Mutating a minibinder against the anaerobic ribonucleoside-triphosphate reductase-activating protein

The surface covered by this 74-residue minibinder consists of two helical stretches and the loops that follow them, where basic side chains surround a small hydrophobic patch. It belongs to the anaerobic ribonucleoside-triphosphate reductase-activating protein of Bacillota.

Target sequence: MLKYAGIIPDSTVDGPGIRTVIFMQGCIHDCPGCHNPQTHDINEGEEITPRELAKMVLQNLKSNHAGLTLSGGDPFLQDEELCEMLEFVKKRMPDLNIWAYTGYLFDEIKDSPMLKYLDVVVDGPFIMAKKSLKLIYCGSANQRLIDVKKTLAEGKIIELKVDRQGRIL

Starting binder: MKDLKELLKIAEKLATGNASLEELKKYEKISEKYMKKNGMKILKNEEDRNIFLAALEVEDEILNRIEELEAALQ

Modelled complex:
Amino acid sequence: MLKYAGIIPDSTVDGPGIRTVIFMQGCIHDCPGCHNPQTHDINEGEEITPRELAKMVLQNLKSNHAGLTLSGGDPFLQDEELCEMLEFVKKRMPDLNIWAYTGYLFDEIKDSPMLKYLDVVVDGPFIMAKKSLKLIYCGSANQRLIDVKKTLAEGKIIELKVDRQGRIL
Amino acid sequence: MKDLKELLKIAEKLATGNASLEELKKYEKISEKYMKKNGMKILKNEEDRNIFLAALEVEDEILNRIEELEAALQ
């Protein structure tokens, strides 16, 4: 069973383009000033099977969607169950772009089985002192946009390159 | 079109209670192959998108039925 807090079918603020966003329930990072404090308690939120969540994602997809984003608390707390969901999705939509937000640093999650389903990980805790509304796709300057496929292929962290408009170079 | 015709044939058998475990597993394979072949492009045409959505609903019933039949074999 997965725990999630909500789904936004058409978000413009959680990665490039219009994306479906799943807010996962549960987080242990307790970042001061977190934007989603309601997603921290693992005992709250809704229960759903991986298959039902995958079906909801696929049913919501439209031709103008750029991808799927996993956010909320921290998706990596449920990474094994999310692998089942993402496998179902990718077998039916192999070209779907998938992003995930995490408060972990990449080195802490580099062995997670979920990484093979992801295109980009935005890693690092939210740090209020480094907050800037001018940042693209990040809440604070310490966070990184990690190109997961290149990083895994090369064995070192490769960051995504974006321009000031958020276009991926 | 052969894949779509075969999917519809098995779905009809499911609706009348006559689909075998082998036929249900065949449906899942053909359905997955159909969706995978097109990817996100299936969403650009309204007719194809409607077929995709219908296939997802039938696939859910197929998977539930497979689970029932496999449990009965234990």

The target's Leu58, Leu61, Phe88, Met93 and Pro94 supply nonpolar surface, and its Arg51, Lys55, Lys91 and Arg92 supply positive charge. The binder meets them with helices 2, 3 and 4. All structures and binding effects here are computed, and none has been tested experimentally. Each round mutates the baseline, the best binder so far, and its mutations are discarded unless said to be kept.

1. Lys36Arg/Glu59Asp changes a helix 2 lysine resting on the target's Pro94 and a helix 4 glutamate paired with its Arg92. Taken together, the mutations appear to favor binding in the model, and both enter the baseline. Arg36 reaches target Lys91 as well as Pro94, and Asp59 keeps the salt bridge, although binder Glu57 releases target Lys55 and Gln59. Broader packing at position 36 may explain the gain, but neither mutation is tested alone.

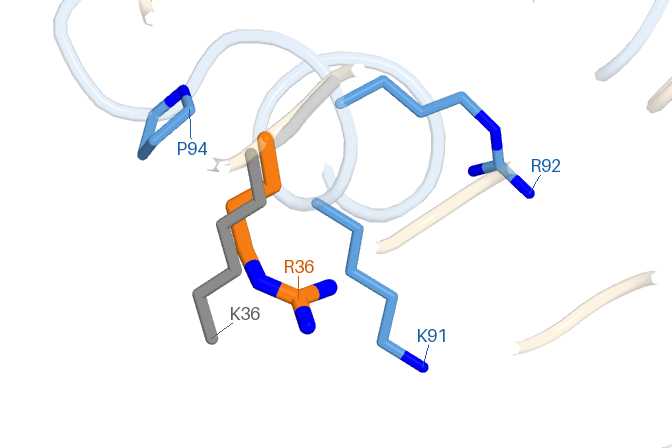
Lys36Arg, with the old side chain in gray, the new one in orange, and target Lys91, Arg92 and Pro94 in blue. Each close-up shows one of several predicted models, with close polar atoms joined by dashes; the text counts only contacts that most of the models share.

2. Met35Phe/Leu43Phe replaces a methionine lying against target Arg92 and a helix 3 leucine on the target's Leu61–Ser63 loop. The predicted affinity trails that of the baseline by a wide margin. Both rings keep these contacts, and Phe43 adds Met93, but binder Glu32 loses its hold on target Lys91 and Arg92. The added bulk may displace neighboring side chains.

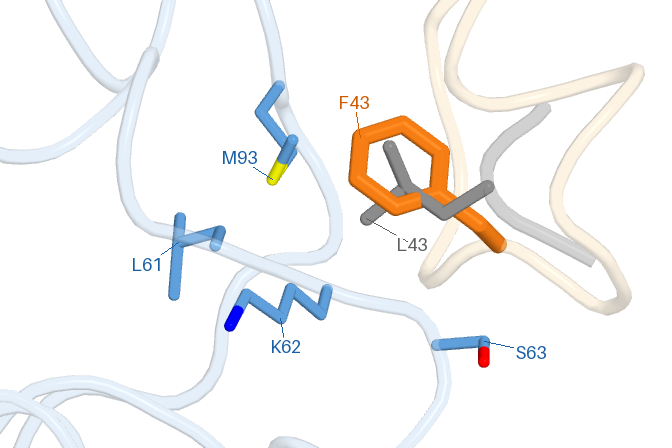
Leu43Phe beside target Leu61, Lys62, Ser63 and Met93.

3. Leu43Phe/Asn64Asp alters the same loop-facing leucine and a helix 4 asparagine hydrogen-bonded to target Arg51. The computed consequence is greatly weakened binding. The binder cannot be placed reliably, so its new contacts are unknown. Phe43, shared with round 2, is the likelier cause.

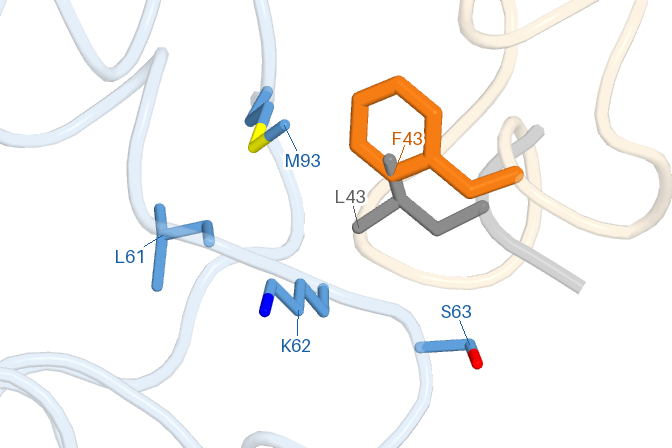
Leu43Phe at the target's Leu61–Ser63 loop and Met93.

4. Asp59Glu/Glu67Phe changes helix 4 acids that pair with target Arg92 and Arg51, respectively. On this prediction, binding would be essentially no different, and the baseline stands. Glu59 keeps its salt bridge, while Phe67 finds no lasting partner. Either acid seems to serve at 59, and the bridge from 67 may be dispensable or offset by new contacts between binder Ile42 and target Leu61 and Ser63.

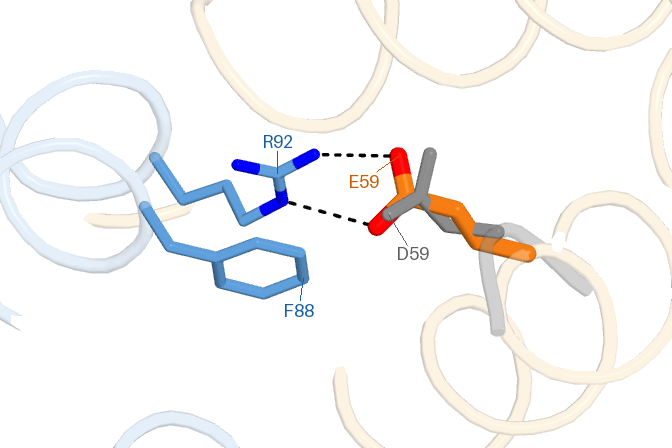
Asp59Glu beside target Phe88 and Arg92.

5. Glu28Asp/Arg36Gly shortens an acid paired with target Arg92 and removes the side chain covering target Lys91 and Pro94. Under these mutations, modeled binding is far worse. No dependable bound arrangement emerges. Glycine offers no side chain for packing and tends to destabilize helices, and the shorter acid may fall short of Arg92.

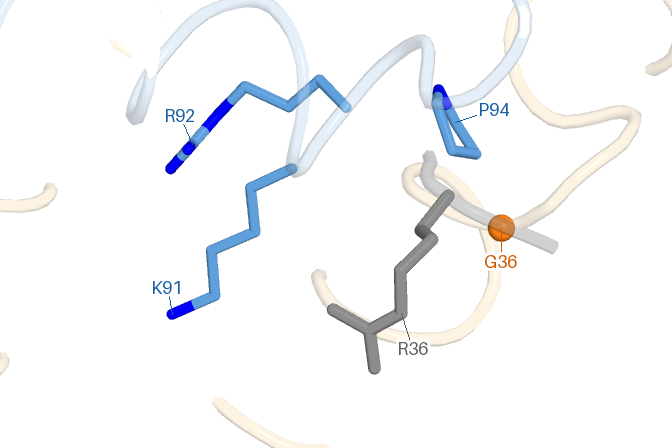
Arg36Gly beside target Lys91, Arg92 and Pro94.

6. Met35Gln/Asn64Tyr replaces the methionine against target Arg92 and the asparagine bonded to target Arg51. The prediction marks this as probably a much worse binder. Its position on the target is too uncertain to read contacts from. Glutamine may be too polar for the packing at 35, or tyrosine too large for the site at 64.

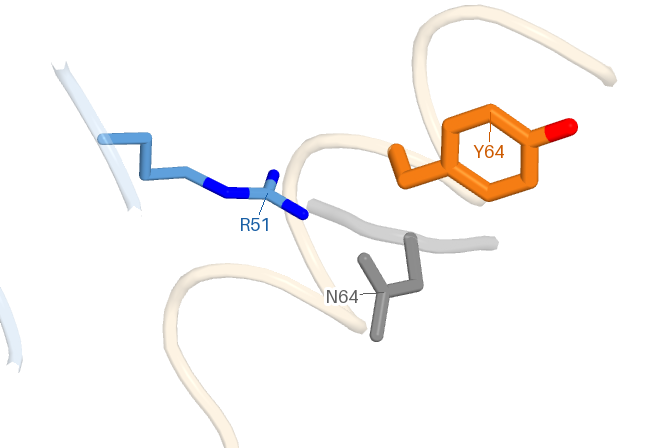
Asn64Tyr near target Arg51, with the variant laid onto the earlier design's pose.

7. Met40Phe/Leu56Glu changes a helix 3 methionine that nestles among target Met93, Asp95 and Leu96, with a backbone hydrogen bond to Asp95, and a helix 4 leucine on target Leu58 and Gln59. As a pair, they appear to disfavor predicted binding strongly. The model settles on no trustworthy complex. A charge against Leu58 would plausibly be costly, and a rigid ring may fit poorly where methionine can bend.

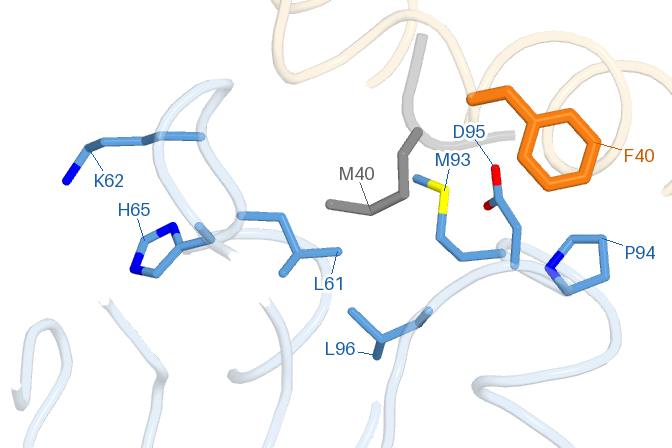
Met40Phe near target Met93, Asp95 and Leu96, with the variant laid onto the earlier design's pose.

8. Arg49Ser/Leu63Met alters a helix 4 arginine that hydrogen-bonds to the target backbone at Gln59 and Leu61, and a leucine set against target Arg51 and Phe88. The expected affinity trails that of the baseline. Met63 keeps both partners, whereas Ser49 makes no persistent contact, and binder Met40 loses its bond to target Asp95. Serine is probably too short to reach the backbone.

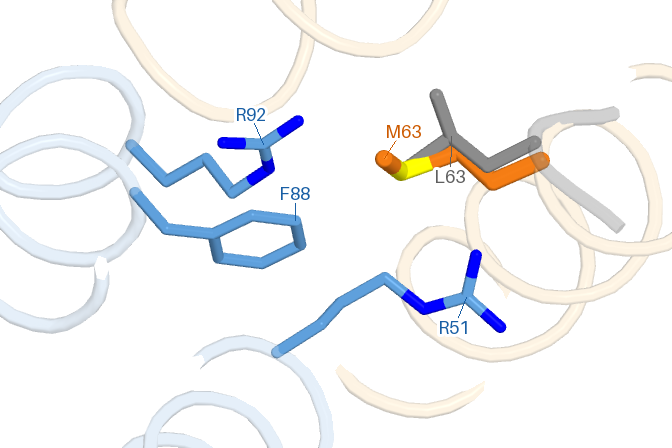
Leu63Met beside target Arg51, Phe88 and Arg92.

9. Met35Phe/Arg36Leu changes helix 2 neighbors, the first touching target Arg92 and the second Lys91 and Pro94. The predicted consequence is strengthened binding, and both mutations join the baseline. The new residues keep those partners. Binder Leu43 gains target Met93, binder Leu56 shifts from Gln59 to Arg92, and binder Asp60 adds a backbone hydrogen bond with target Arg51, while binder Glu32 leaves Arg92. Nonpolar side chains plausibly suit the proline ring and the aliphatic stems of lysine and arginine. Since Phe35 is accommodated here, suspicion for round 2 falls further on Phe43.

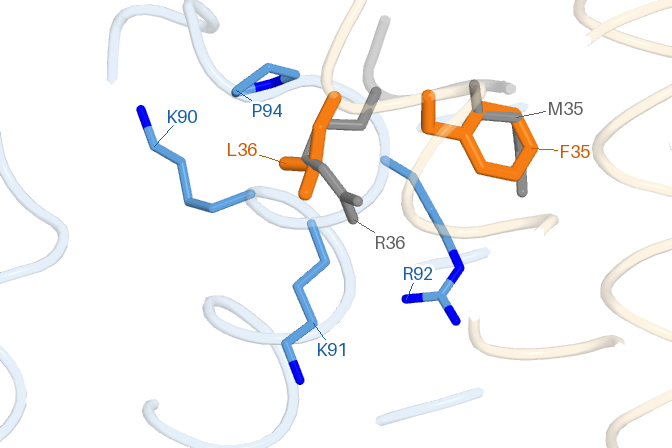
Met35Phe/Arg36Leu beside target Lys90, Lys91, Arg92 and Pro94.

10. Leu53Phe/Leu63Glu replaces helix 4 leucines, one on target Gln59 and the other on Arg51 and Phe88. On this prediction, binding would be much weaker. Phe53 stays on Gln59, but binder Arg49 loses its bond there, and Glu63 trades its packing for a salt bridge with Arg51. An ion pair may be poor compensation for leucine's nonpolar contact.

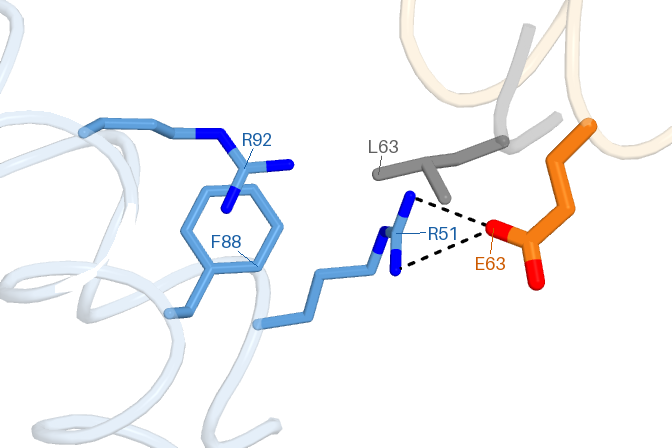
Leu63Glu beside target Arg51, Phe88 and Arg92.

11. Gly39Asp/Leu63Phe changes a loop glycine that grazes target Met93, Pro94 and Asp95, along with the leucine on Arg51 and Phe88. Under this pair, computed binding is far worse. Asp39 presses against the like-charged Asp95, and Phe63 retains Arg51 but loses Phe88. Repulsion and an ill-fitting ring could both contribute.

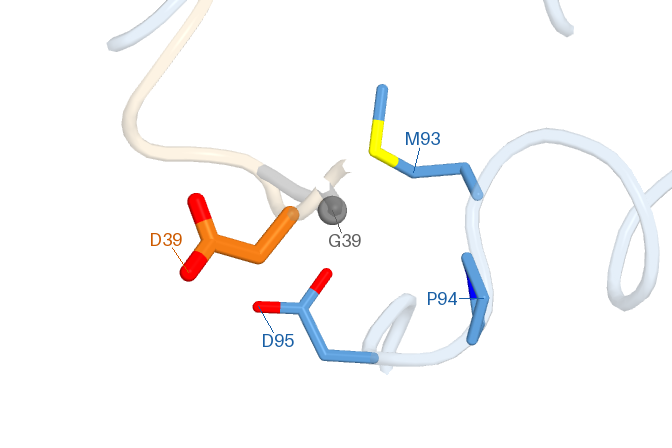
Gly39Asp beside target Met93, Pro94 and Asp95.

12. Leu43Phe/Arg49Lys alters the leucine on the target's Leu61–Ser63 loop and Met93, and the arginine bonded to the nearby backbone. By prediction, this is probably a worse binder. Lys49 preserves the backbone bonds, but Phe43 leaves Leu61 and Ser63 for Leu96, and binder Met40 loses its bond to target Asp95. The ring again seems too large for its site.

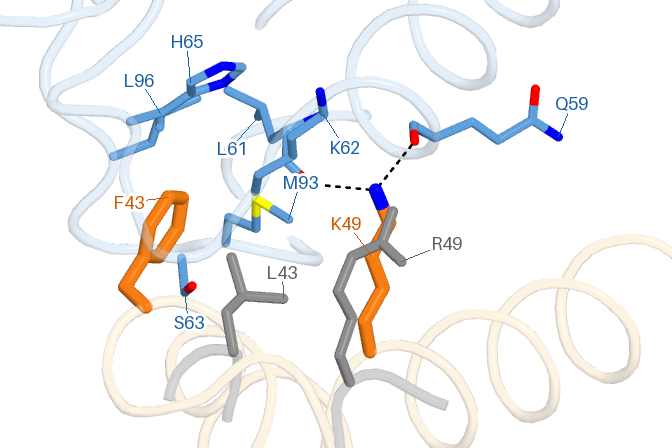
Leu43Phe/Arg49Lys among target Gln59, Leu61, Lys62, Ser63, Met93 and Leu96.

13. Leu63Asp/Asn64Tyr replaces adjacent residues that meet target Arg51, the leucine also touching Phe88. Together they appear to disfavor binding heavily in the model. Asp63 forms a salt bridge with Arg51 but gives up the packing, and Tyr64 has no stable partner. As in round 10, charge seems unable to substitute for hydrophobic fit at 63.

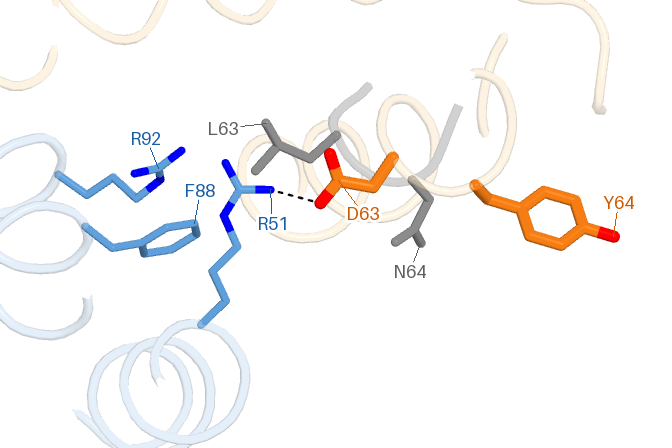
Leu63Asp/Asn64Tyr beside target Arg51, Phe88 and Arg92.

14. Leu36Trp/Gly39Asn changes the leucine on target Lys91 and Pro94 and the glycine skirting target Met93–Asp95. The modeled affinity falls far below that of the baseline. Both new side chains only brush the target. Tryptophan may be too bulky to settle where leucine does, and the binder's loop may need glycine's flexibility.

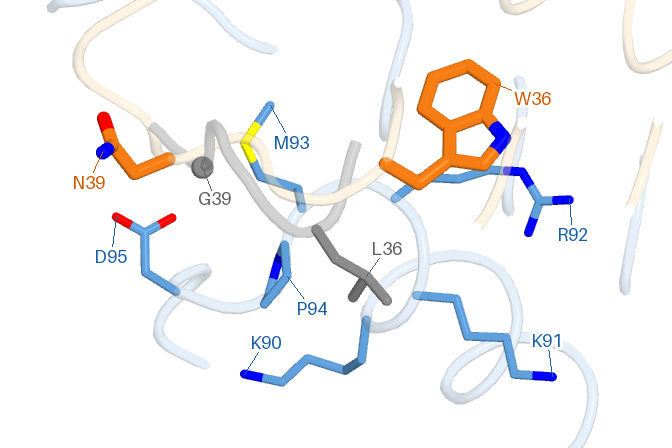
Leu36Trp/Gly39Asn along target residues Lys90 to Asp95.

15. Met40His/Asn64Asp replaces the methionine among target Met93, Asp95 and Leu96 and the asparagine bonded to target Arg51. The expected consequence is weakened binding. Asp64 forms a salt bridge with Arg51, but His40 retains only a glancing contact with Asp95. The loss of methionine's packing and backbone bond is the likelier cause.

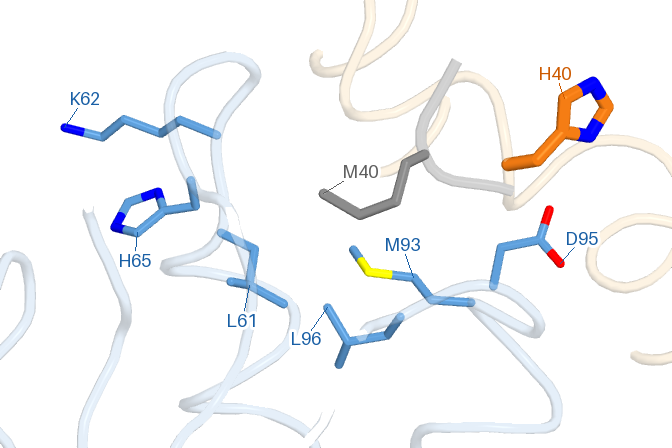
Met40His near target Leu61, His65, Met93, Asp95 and Leu96.

16. Leu36Val/Arg49Leu shortens the leucine on target Lys91 and Pro94 and removes the arginine bonded to target Gln59 and Leu61. On this prediction, binding would be far weaker. Val36 reaches only Pro94, and Leu49, whose side chain cannot donate hydrogen bonds, disengages. The losses on the two helices probably compound each other.

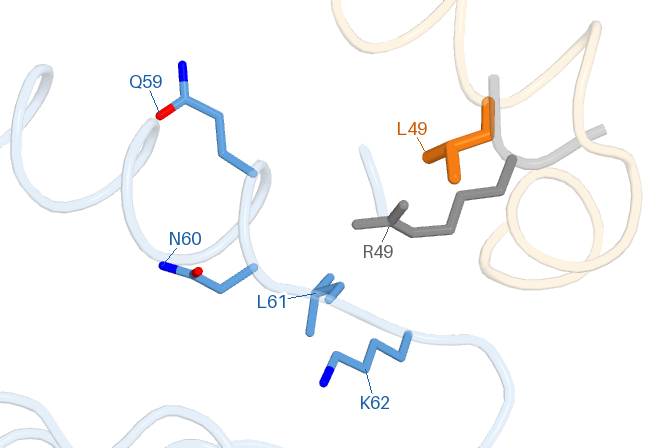
Arg49Leu beside target Gln59, Asn60, Leu61 and Lys62.

17. Glu32Asp/Arg49Glu shortens a helix 2 acid that lies against and pairs with target Lys91, and reverses the charge of the backbone-binding arginine. Under these mutations, predicted binding is worse. Asp32 keeps its contacts, while Glu49 moves to target Lys62 and hydrogen-bonds with Ser63. These interactions apparently do not replace arginine's, though binder Leu36 and Leu56 also lose some packing.

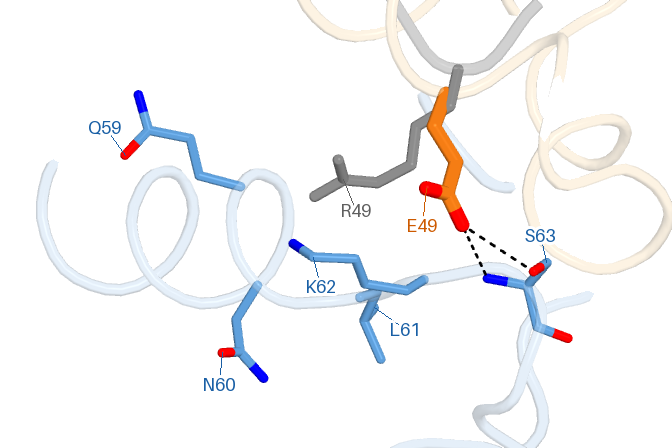
Arg49Glu along target residues Gln59 to Ser63.

18. Tyr34Phe/Asn64Asp changes a helix 2 tyrosine with no sustained target contact and the asparagine bonded to target Arg51. The model marks this as probably a neutral change, and the baseline stands. Phe34 remains off the interface, and Asp64 forms a salt bridge with Arg51 to no evident advantage. This tolerance suggests that the partner mutations drive the losses in rounds 3 and 15.

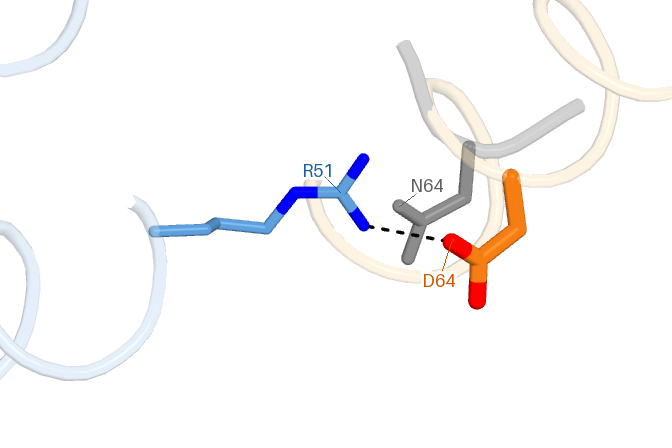
Asn64Asp beside target Arg51, with the old binder laid onto the new pose.

The best design is that of round 9, which differs from the start by Met35Phe/Lys36Leu/Glu59Asp. It is predicted to bind far better than the starting binder, and its interface is modeled with confidence.

Final binder: MKDLKELLKIAEKLATGNASLEELKKYEKISEKYFLKNGMKILKNEEDRNIFLAALEVDDEILNRIEELEAALQ

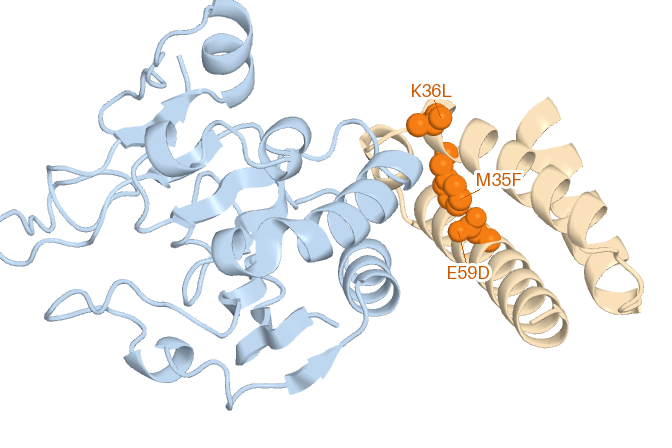
The final complex, with the target in pale blue, the binder in pale orange, and side chains that differ from the start as orange spheres.

The predictions favor a binder that packs closely against this surface, including the stems of its basic residues. On helix 2, that means Phe35 against target Arg92, together with Leu36 spanning target Lys91 and Pro94. On helix 3, it means a flexible Met40 at target Met93, Asp95 and Leu96, and a compact Leu43 on the target's Leu61–Ser63 loop. Helix 4 does best with Arg49 bonding to the target backbone and Leu63 against target Arg51 and Phe88, while its Phe52 and Leu56 cover target Leu58. Binder acids at 28, 32, 59 and 60 complement the surrounding positive charges, and positions 34, 59, 64 and 67 show some latitude.

The predictions disfavor rings at binder positions 43 and 63, acids in place of Leu56 or Leu63, and the replacements tried for Gly39, Met40 and Arg49. They also disfavor glutamine at 35, tyrosine at 64, and very small or very bulky residues at 36. Because every round pairs two mutations, these single-position preferences remain inferences.